Target, a DNA primase/polymerase bifunctional N-terminal domain-containing protein from Actinomycetes (possibly a single domain of it): MPNWVCADGKRPIQVDGSPASSTMPSTWSSFAEVLASNAGDGYGFMLGHGSGIGCHDLDNAFNDAGRLEPWAVDVLAAIESPIFAEVSQSGRGLHVFVHAVEVRGFRRSMPNGGGHEFYSRGRFIRTTGNVWSWF

Starting design, a 92-residue minibinder: MSEEKKEQLKELAKLIAKGNIKGAVIKVKKEDKEEFKKEIIKIFKDTLKKFGIDEVKIIFDPDRETENHMDVYVDVPLGGKKKREFIVVLLI

The predicted pose of the binder on its target:
Amino acid sequence: MPNWVCADGKRPIQVDGSPASSTMPSTWSSFAEVLASNAGDGYGFMLGHGSGIGCHDLDNAFNDAGRLEPWAVDVLAAIESPIFAEVSQSGRGLHVFVHAVEVRGFRRSMPNGGGHEFYSRGRFIRTTGNVWSWF
Amino acid sequence: MSEEKKEQLKELAKLIAKGNIKGAVIKVKKEDKEEFKKEIIKIFKDTLKKFGIDEVKIIFDPDRETENHMDVYVDVPLGGKKKREFIVVLLI
């Protein structure tokens, strides 16, 4: 699946280090190609272009004690088709990758400074590899 | 509770023993809640003991439990210090 990019912080870059774009699939690469690259400090995933993958971005899902907010529990409980979950770069959020058709995204404010976003196209997600098991 | 779920709990315990996990979400049928509490304690203690870890604690947080979820903490002595792993159980 050629939806991967390298990353420099939250900036998507190609395997050669030049800028990548969430709207230009020619700038994306396979997972194997990004793993072989020395560009940047990490990796990212580009939603869309027939990937069939969406992402729930639960911002500030963890409180100061490191526990999930009640709203975040409700969002997790409603997800029907999880593929993969990880803790965000800040440590305060979750990315939950799901099977999804391409649709218009949304952004919702949630209690206690939280945010719930969903995207399935035209969006770069900086991945972390801070894996959460889900079963 | 299914044997598949029990095997998944064993695999999670192995990841915890190796320090390879940041958290977990586990879906559990509401009817299996009490069996799950007993099984996770047994499976985690048995599995972690095989990795030389005898001082594991599995803690259910009653103040954060609701009809649809419960929080589980696993306190593990890794690398000469105590580490707390967090598990969210979704009661479905």

The site on the target comprised a helical patch (Val73, Leu76, Ala77), the loop from Ala65 to Leu68, and the C-terminal stretch from Asn130 to Phe135, with Ile79, Glu80 and Val87 at its margins. In the starting design, binder residues 22 to 27 paired with the C-terminal stretch through backbone hydrogen bonds. The binder's first helix rested on target Phe135, while its third and fourth strands faced the target's helical patch and Arg67. All structures and statements about binding here came from computation, not from experiment. Each candidate was a mutation of the incumbent, the best design up to that point, and was compared with it.

V25D was predicted to bind far more weakly than the starting design. Val25, in the binder's first strand, had packed against target Trp132 and Trp134 while its backbone bonded to Ser133 and Phe135. With aspartate, no reliable complex could be modelled, probably because burying a carboxylate between aromatic rings costs it its water without supplying a countercharge.

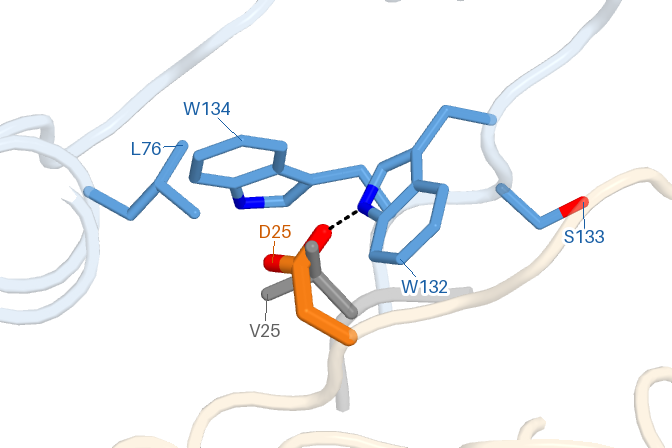
V25D beside target Leu76, Trp132, Ser133 and Trp134, with the old side chain gray, the new one orange and target residues blue. In every panel, a dashed line is a polar contact in that particular model; the text counts only contacts that most of the models share.

K22A left predicted binding about the same, and the starting design was retained. In the loop before the first strand, alanine kept the lysine's contact with target Asn130 and its backbone bond to Val131, although a backbone bond to Trp132 was lost. The long, charged side chain therefore seemed dispensable.

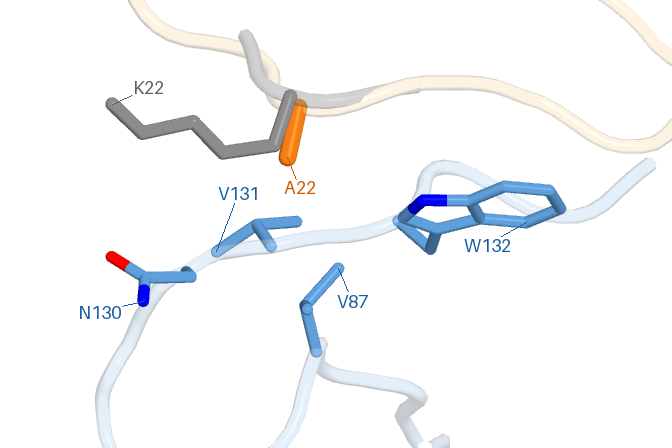
K22A with target Val87, Asn130, Val131 and Trp132.

V25L was predicted to bind more tightly and became the incumbent. Leucine preserved the strand pairing and the packing on both target tryptophans, and it also reached target Leu76. One more carbon apparently filled this hydrophobic pocket better, even though binder Lys5 and Leu9 lost contact with target Phe135.

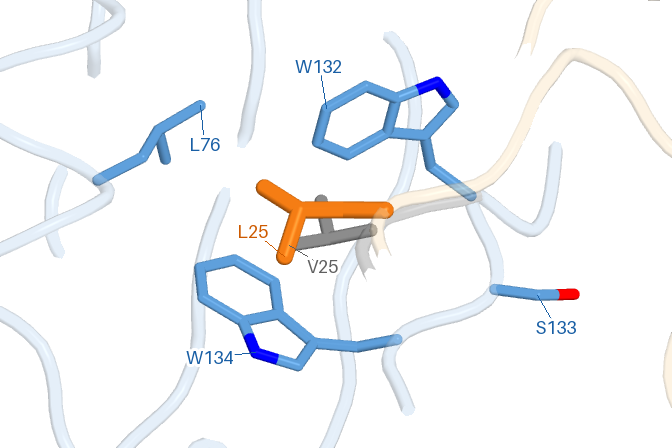
V25L among target Leu76, Trp132, Ser133 and Trp134.

With D71E, predicted binding was essentially unchanged, and the mutation was not kept. Asp71, in the binder's third strand, had only grazed target Arg67, whereas the longer glutamate formed a salt bridge with it. Such pairs can yield little on a protein surface, where water competes for both charges.

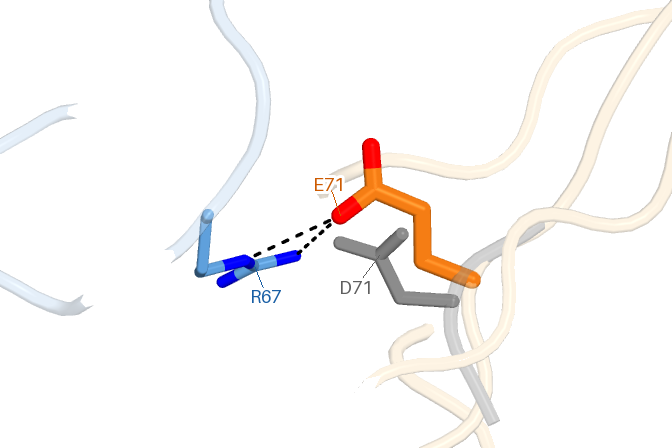
D71E and target Arg67.

I21T was predicted to bind better and was carried forward, making V25L+I21T the incumbent. Both isoleucine and threonine at this binder loop position made only glancing contact with target Val131 and Ser133. Elsewhere, binder Lys5 and Leu9 returned to target Phe135, and binder Phe86 met target Gly66. A small polar residue may have suited the loop better, but its own contacts did not explain the gain.

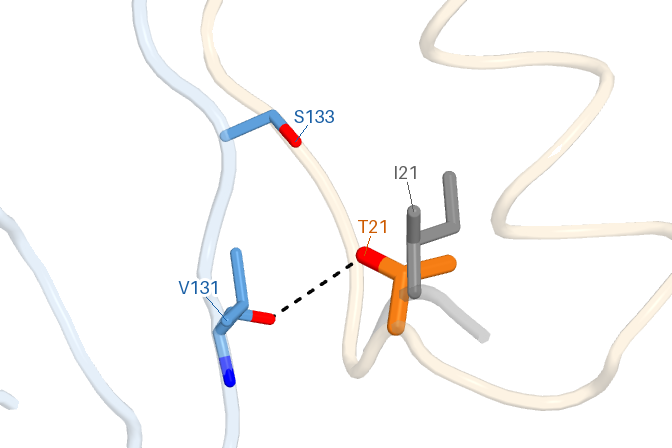
I21T near target Val131 and Ser133.

For I26W, the prediction was much weaker binding. Tryptophan packed on target Phe135, as isoleucine had from this position in the first strand, but binder Lys5 and Leu9 no longer did. The indole may have crowded the space between the binder's strand and helix. Those helix contacts had also vanished with V25L, however, so their loss alone was an insufficient explanation.

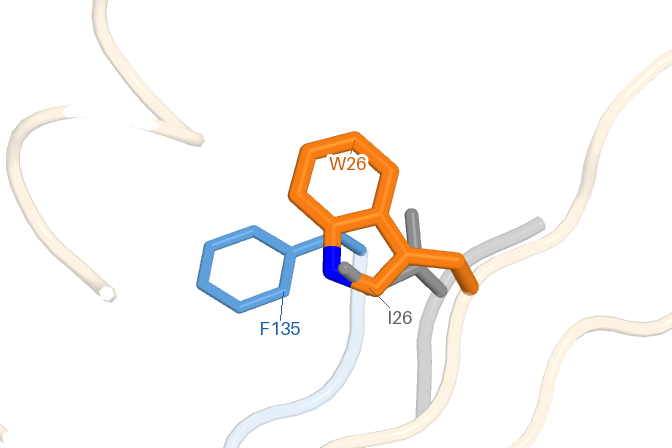
I26W against target Phe135.

L25F was predicted to bind worse than the incumbent. Phenylalanine retained the leucine's contacts and extended to target Leu94, but binder Lys22, Tyr73 and Phe86 lost packing on target Val87, Arg67 and Gly66, respectively. Binder Lys27 meanwhile gained bonds to the target backbone. This shift suggested that the rigid ring fitted the pocket only at the expense of the surrounding interface.

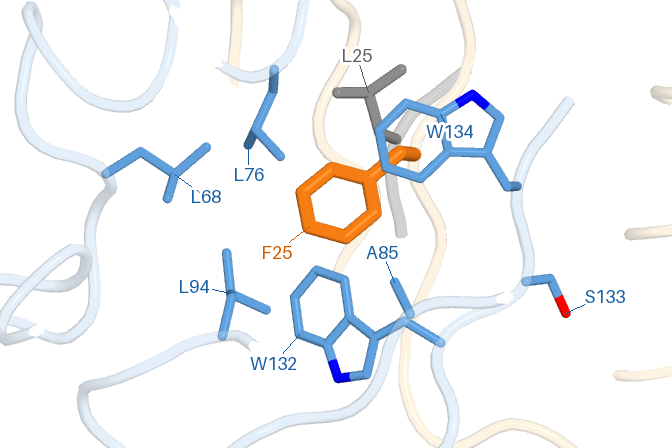
L25F with target Leu68, Leu76, Ala85, Leu94, Trp132, Ser133 and Trp134.

Q8Y, in the binder's first helix, was predicted to bind far worse. Tyrosine packed on target Phe135 as glutamine had, while binder Lys5 and Leu9 left that ring and binder Lys22 lost its backbone bond to target Val131. As with I26W, added aromatic bulk beside Phe135 may have disturbed how the binder sat.

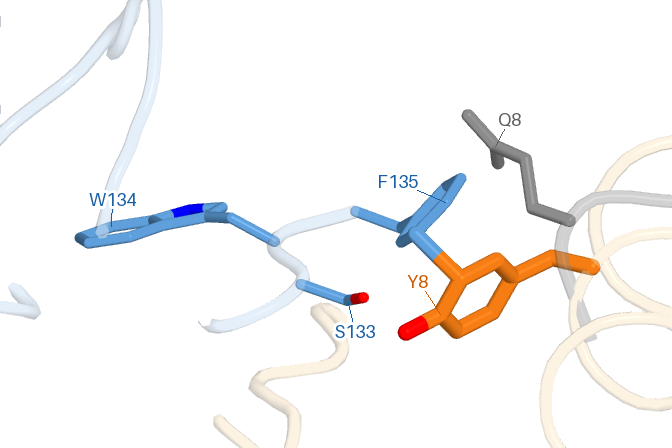
Q8Y beside target Ser133, Trp134 and Phe135.

Much weaker binding was predicted for G23N. Gly23, at the entry to the binder's first strand, had formed a backbone hydrogen bond with target Ser133, and the asparagine variant gave no dependable docked structure. The position probably required either the absence of a side chain or a backbone conformation that glycine adopts most readily.

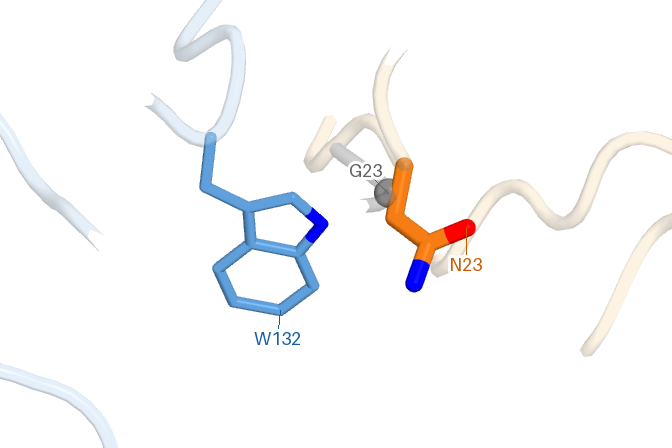
G23N and target Trp132.

A24Y was predicted to bind more weakly. Like alanine, tyrosine packed on target Ser133 from the first strand and found no further partner. Binder Leu15 replaced Lys5 and Leu9 on target Phe135, binder Thr21 moved against target Val131 and Trp132, and binder Phe86 left target Gly66. The larger residue seemed to force a rearrangement without adding useful packing of its own.

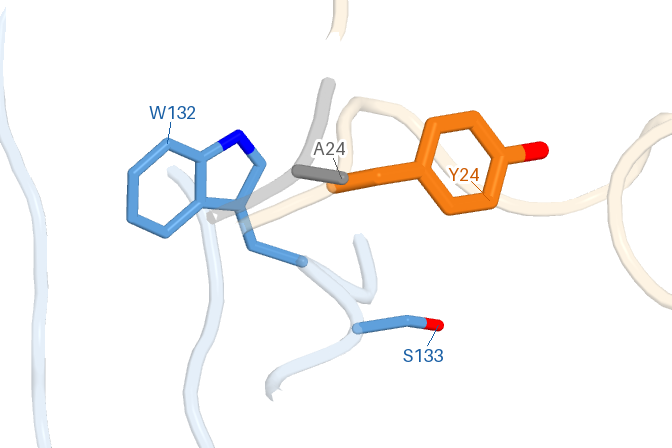
A24Y with target Trp132 and Ser133.

The K27W candidate was predicted to bind much worse. Lys27, further along the first strand, had donated a hydrogen bond to the backbone of target Glu80. Tryptophan exchanged this for packing on target Ala77 while keeping the main-chain bond to Phe135. This edge of the site appeared to suit a flexible, positively charged donor better than a bulky ring.

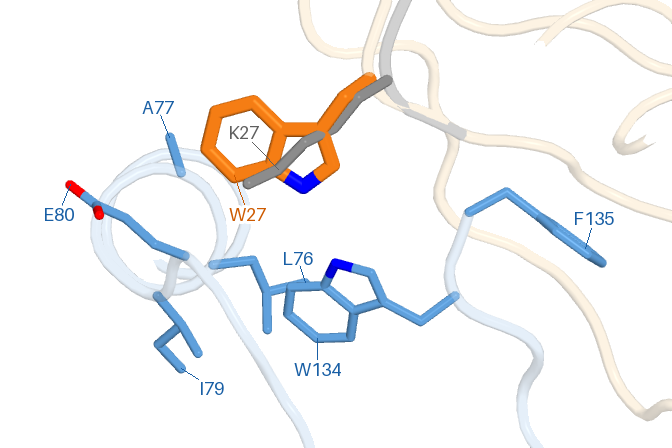
K27W among target Leu76, Ala77, Ile79, Glu80, Trp134 and Phe135.

K14E made no appreciable difference to predicted binding and was set aside. Neither residue at this position in the binder's first helix had a persistent contact with the target, which probably explained why reversing the charge mattered so little.

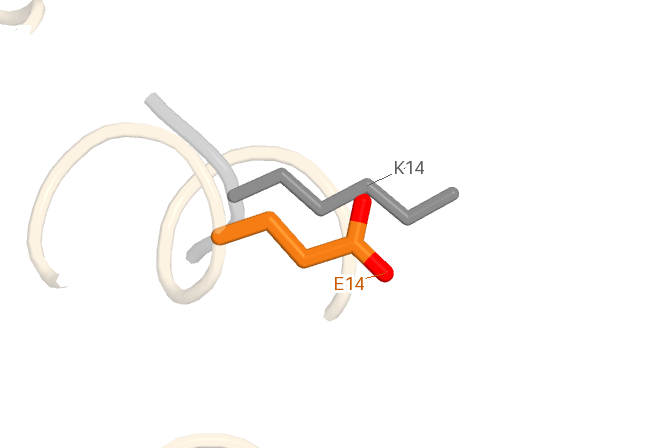
K14E, with no target residue close enough to be drawn.

L90W was predicted to bind far more weakly. Leu90, in the binder's fourth strand, had rested on target Ala77, and tryptophan touched both Ala77 and Val73. Binder Thr21 gained hydrogen bonds to target Ser133, while binder Lys5 and Leu9 left target Phe135. Despite its broader contact, the indole was probably too large to lie comfortably against the target helix.

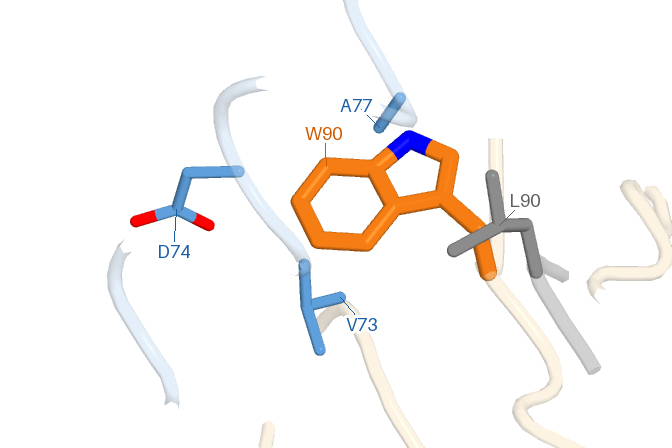
L90W against target Val73, Asp74 and Ala77.

L25Y gave far worse predicted binding. Tyrosine kept the leucine's packing and strand pairing and added hydrogen bonds to the backbone of target Leu76 and Ala77, while binder Lys22 lost contact with target Asn130. The new bonds apparently did not offset the cost of placing a large ring and a hydroxyl in the pocket. Together with aspartate, valine and phenylalanine, this pointed to a preference for a nonpolar side chain of leucine's size.

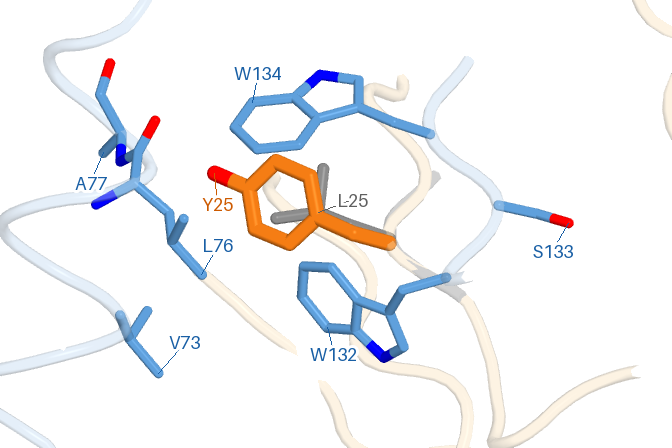
L25Y with target Val73, Leu76, Ala77, Trp132, Ser133 and Trp134.

D71E, now applied to V25L+I21T, was predicted to bind more tightly and joined the incumbent. Glutamate again turned a marginal contact with target Arg67 into a salt bridge. This time binder Lys22 also shifted from target Asn130 and Val131 toward Phe62, Gly91 and Trp132, and binder Gly23 lost its backbone bond to target Ser133. Because the same bridge had brought no gain before I21T, the benefit seemed to depend on context and could not be credited to the charge pair alone.

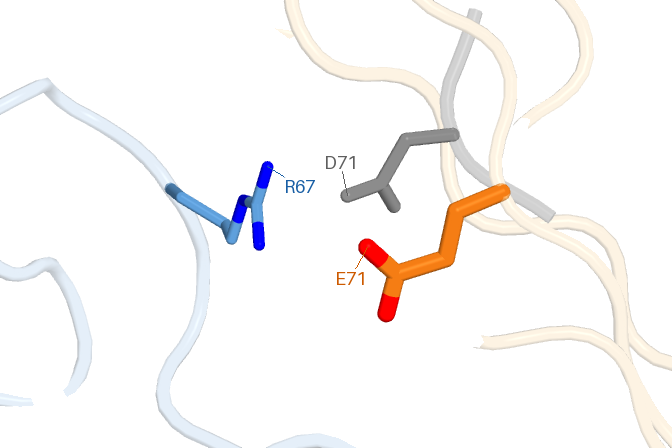
D71E on the V25L+I21T background, with target Arg67.

Y73E was predicted to bind better, and the incumbent became V25L+I21T+D71E+Y73E. Binder Tyr73, in the third strand, had packed on and hydrogen bonded to target Arg67. Glutamate formed a salt bridge instead, next to that of binder Glu71, and plausibly complemented the guanidinium group better. Binder Thr21 also gained hydrogen bonds to target Ser133, and binder Glu11 took over from Lys5 and Leu9 on target Phe135.

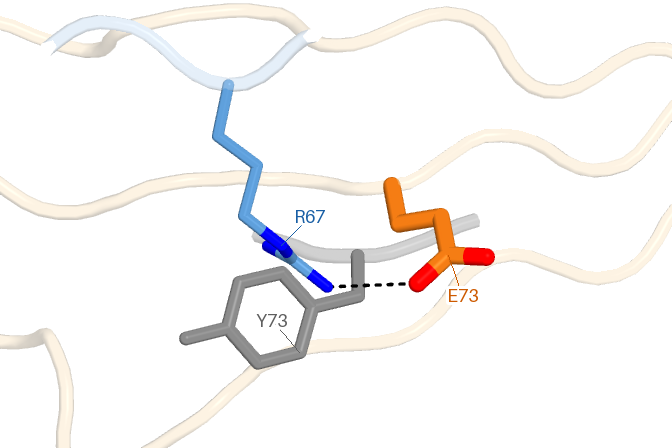
Y73E and target Arg67.

E71P was predicted to bind about as tightly as the incumbent, which was retained. Proline gave up both the packing and the salt bridge with target Arg67. Binder Val88 gained contact with target Trp132, and binder Arg84 lost a bond to the backbone of target Ala65. With binder Glu73 available to pair with the arginine, the bridge from position 71 was apparently expendable.

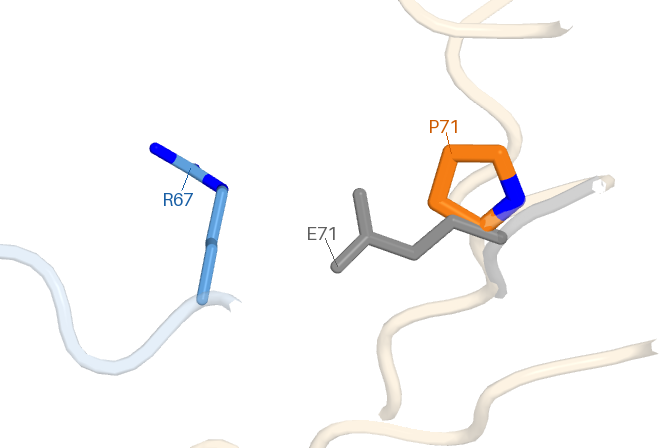
E71P near target Arg67.

The best design overall was I21T+V25L+D71E+Y73E, which had a confidently modelled interface and was predicted to bind far more tightly than the starting design.

Final sequence: MSEEKKEQLKELAKLIAKGNTKGALIKVKKEDKEEFKKEIIKIFKDTLKKFGIDEVKIIFDPDRETENHMEVEVDVPLGGKKKREFIVVLLI

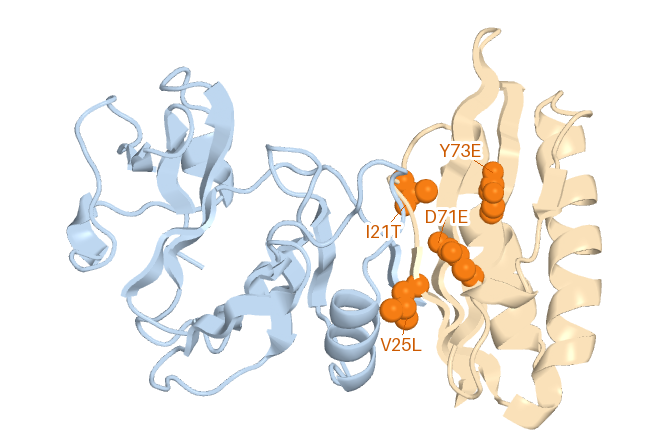
The whole final complex, with the target pale blue, the binder pale orange and side chains that differ from the start shown as orange spheres.

Overall, the predictions favored a binder whose residues 22 to 27 paired backbone to backbone with the target's C-terminal stretch. Within that segment they favored glycine at 23, a small residue at 24 and, at 25, leucine in the pocket formed by target Leu76, Trp132 and Trp134. Ile26, together with Gln8, Glu11 and Leu12 of the binder helix, enclosed target Phe135, while Lys27 supplied a flexible donor to the backbone of target Glu80. Threonine was preferred to isoleucine at binder position 21, and Leu90 suited the surface of target Ala77. Target Arg67 was best met by a carboxylate at binder position 73, with glutamate at 71 helping only in some contexts, and the lysines at 14 and 22 were replaceable. The changes to avoid were a negative charge at 25, a side chain such as asparagine at 23, and large aromatic residues at 8, 24, 25, 26, 27 or 90, all of which weakened predicted binding, in some cases despite adding contacts.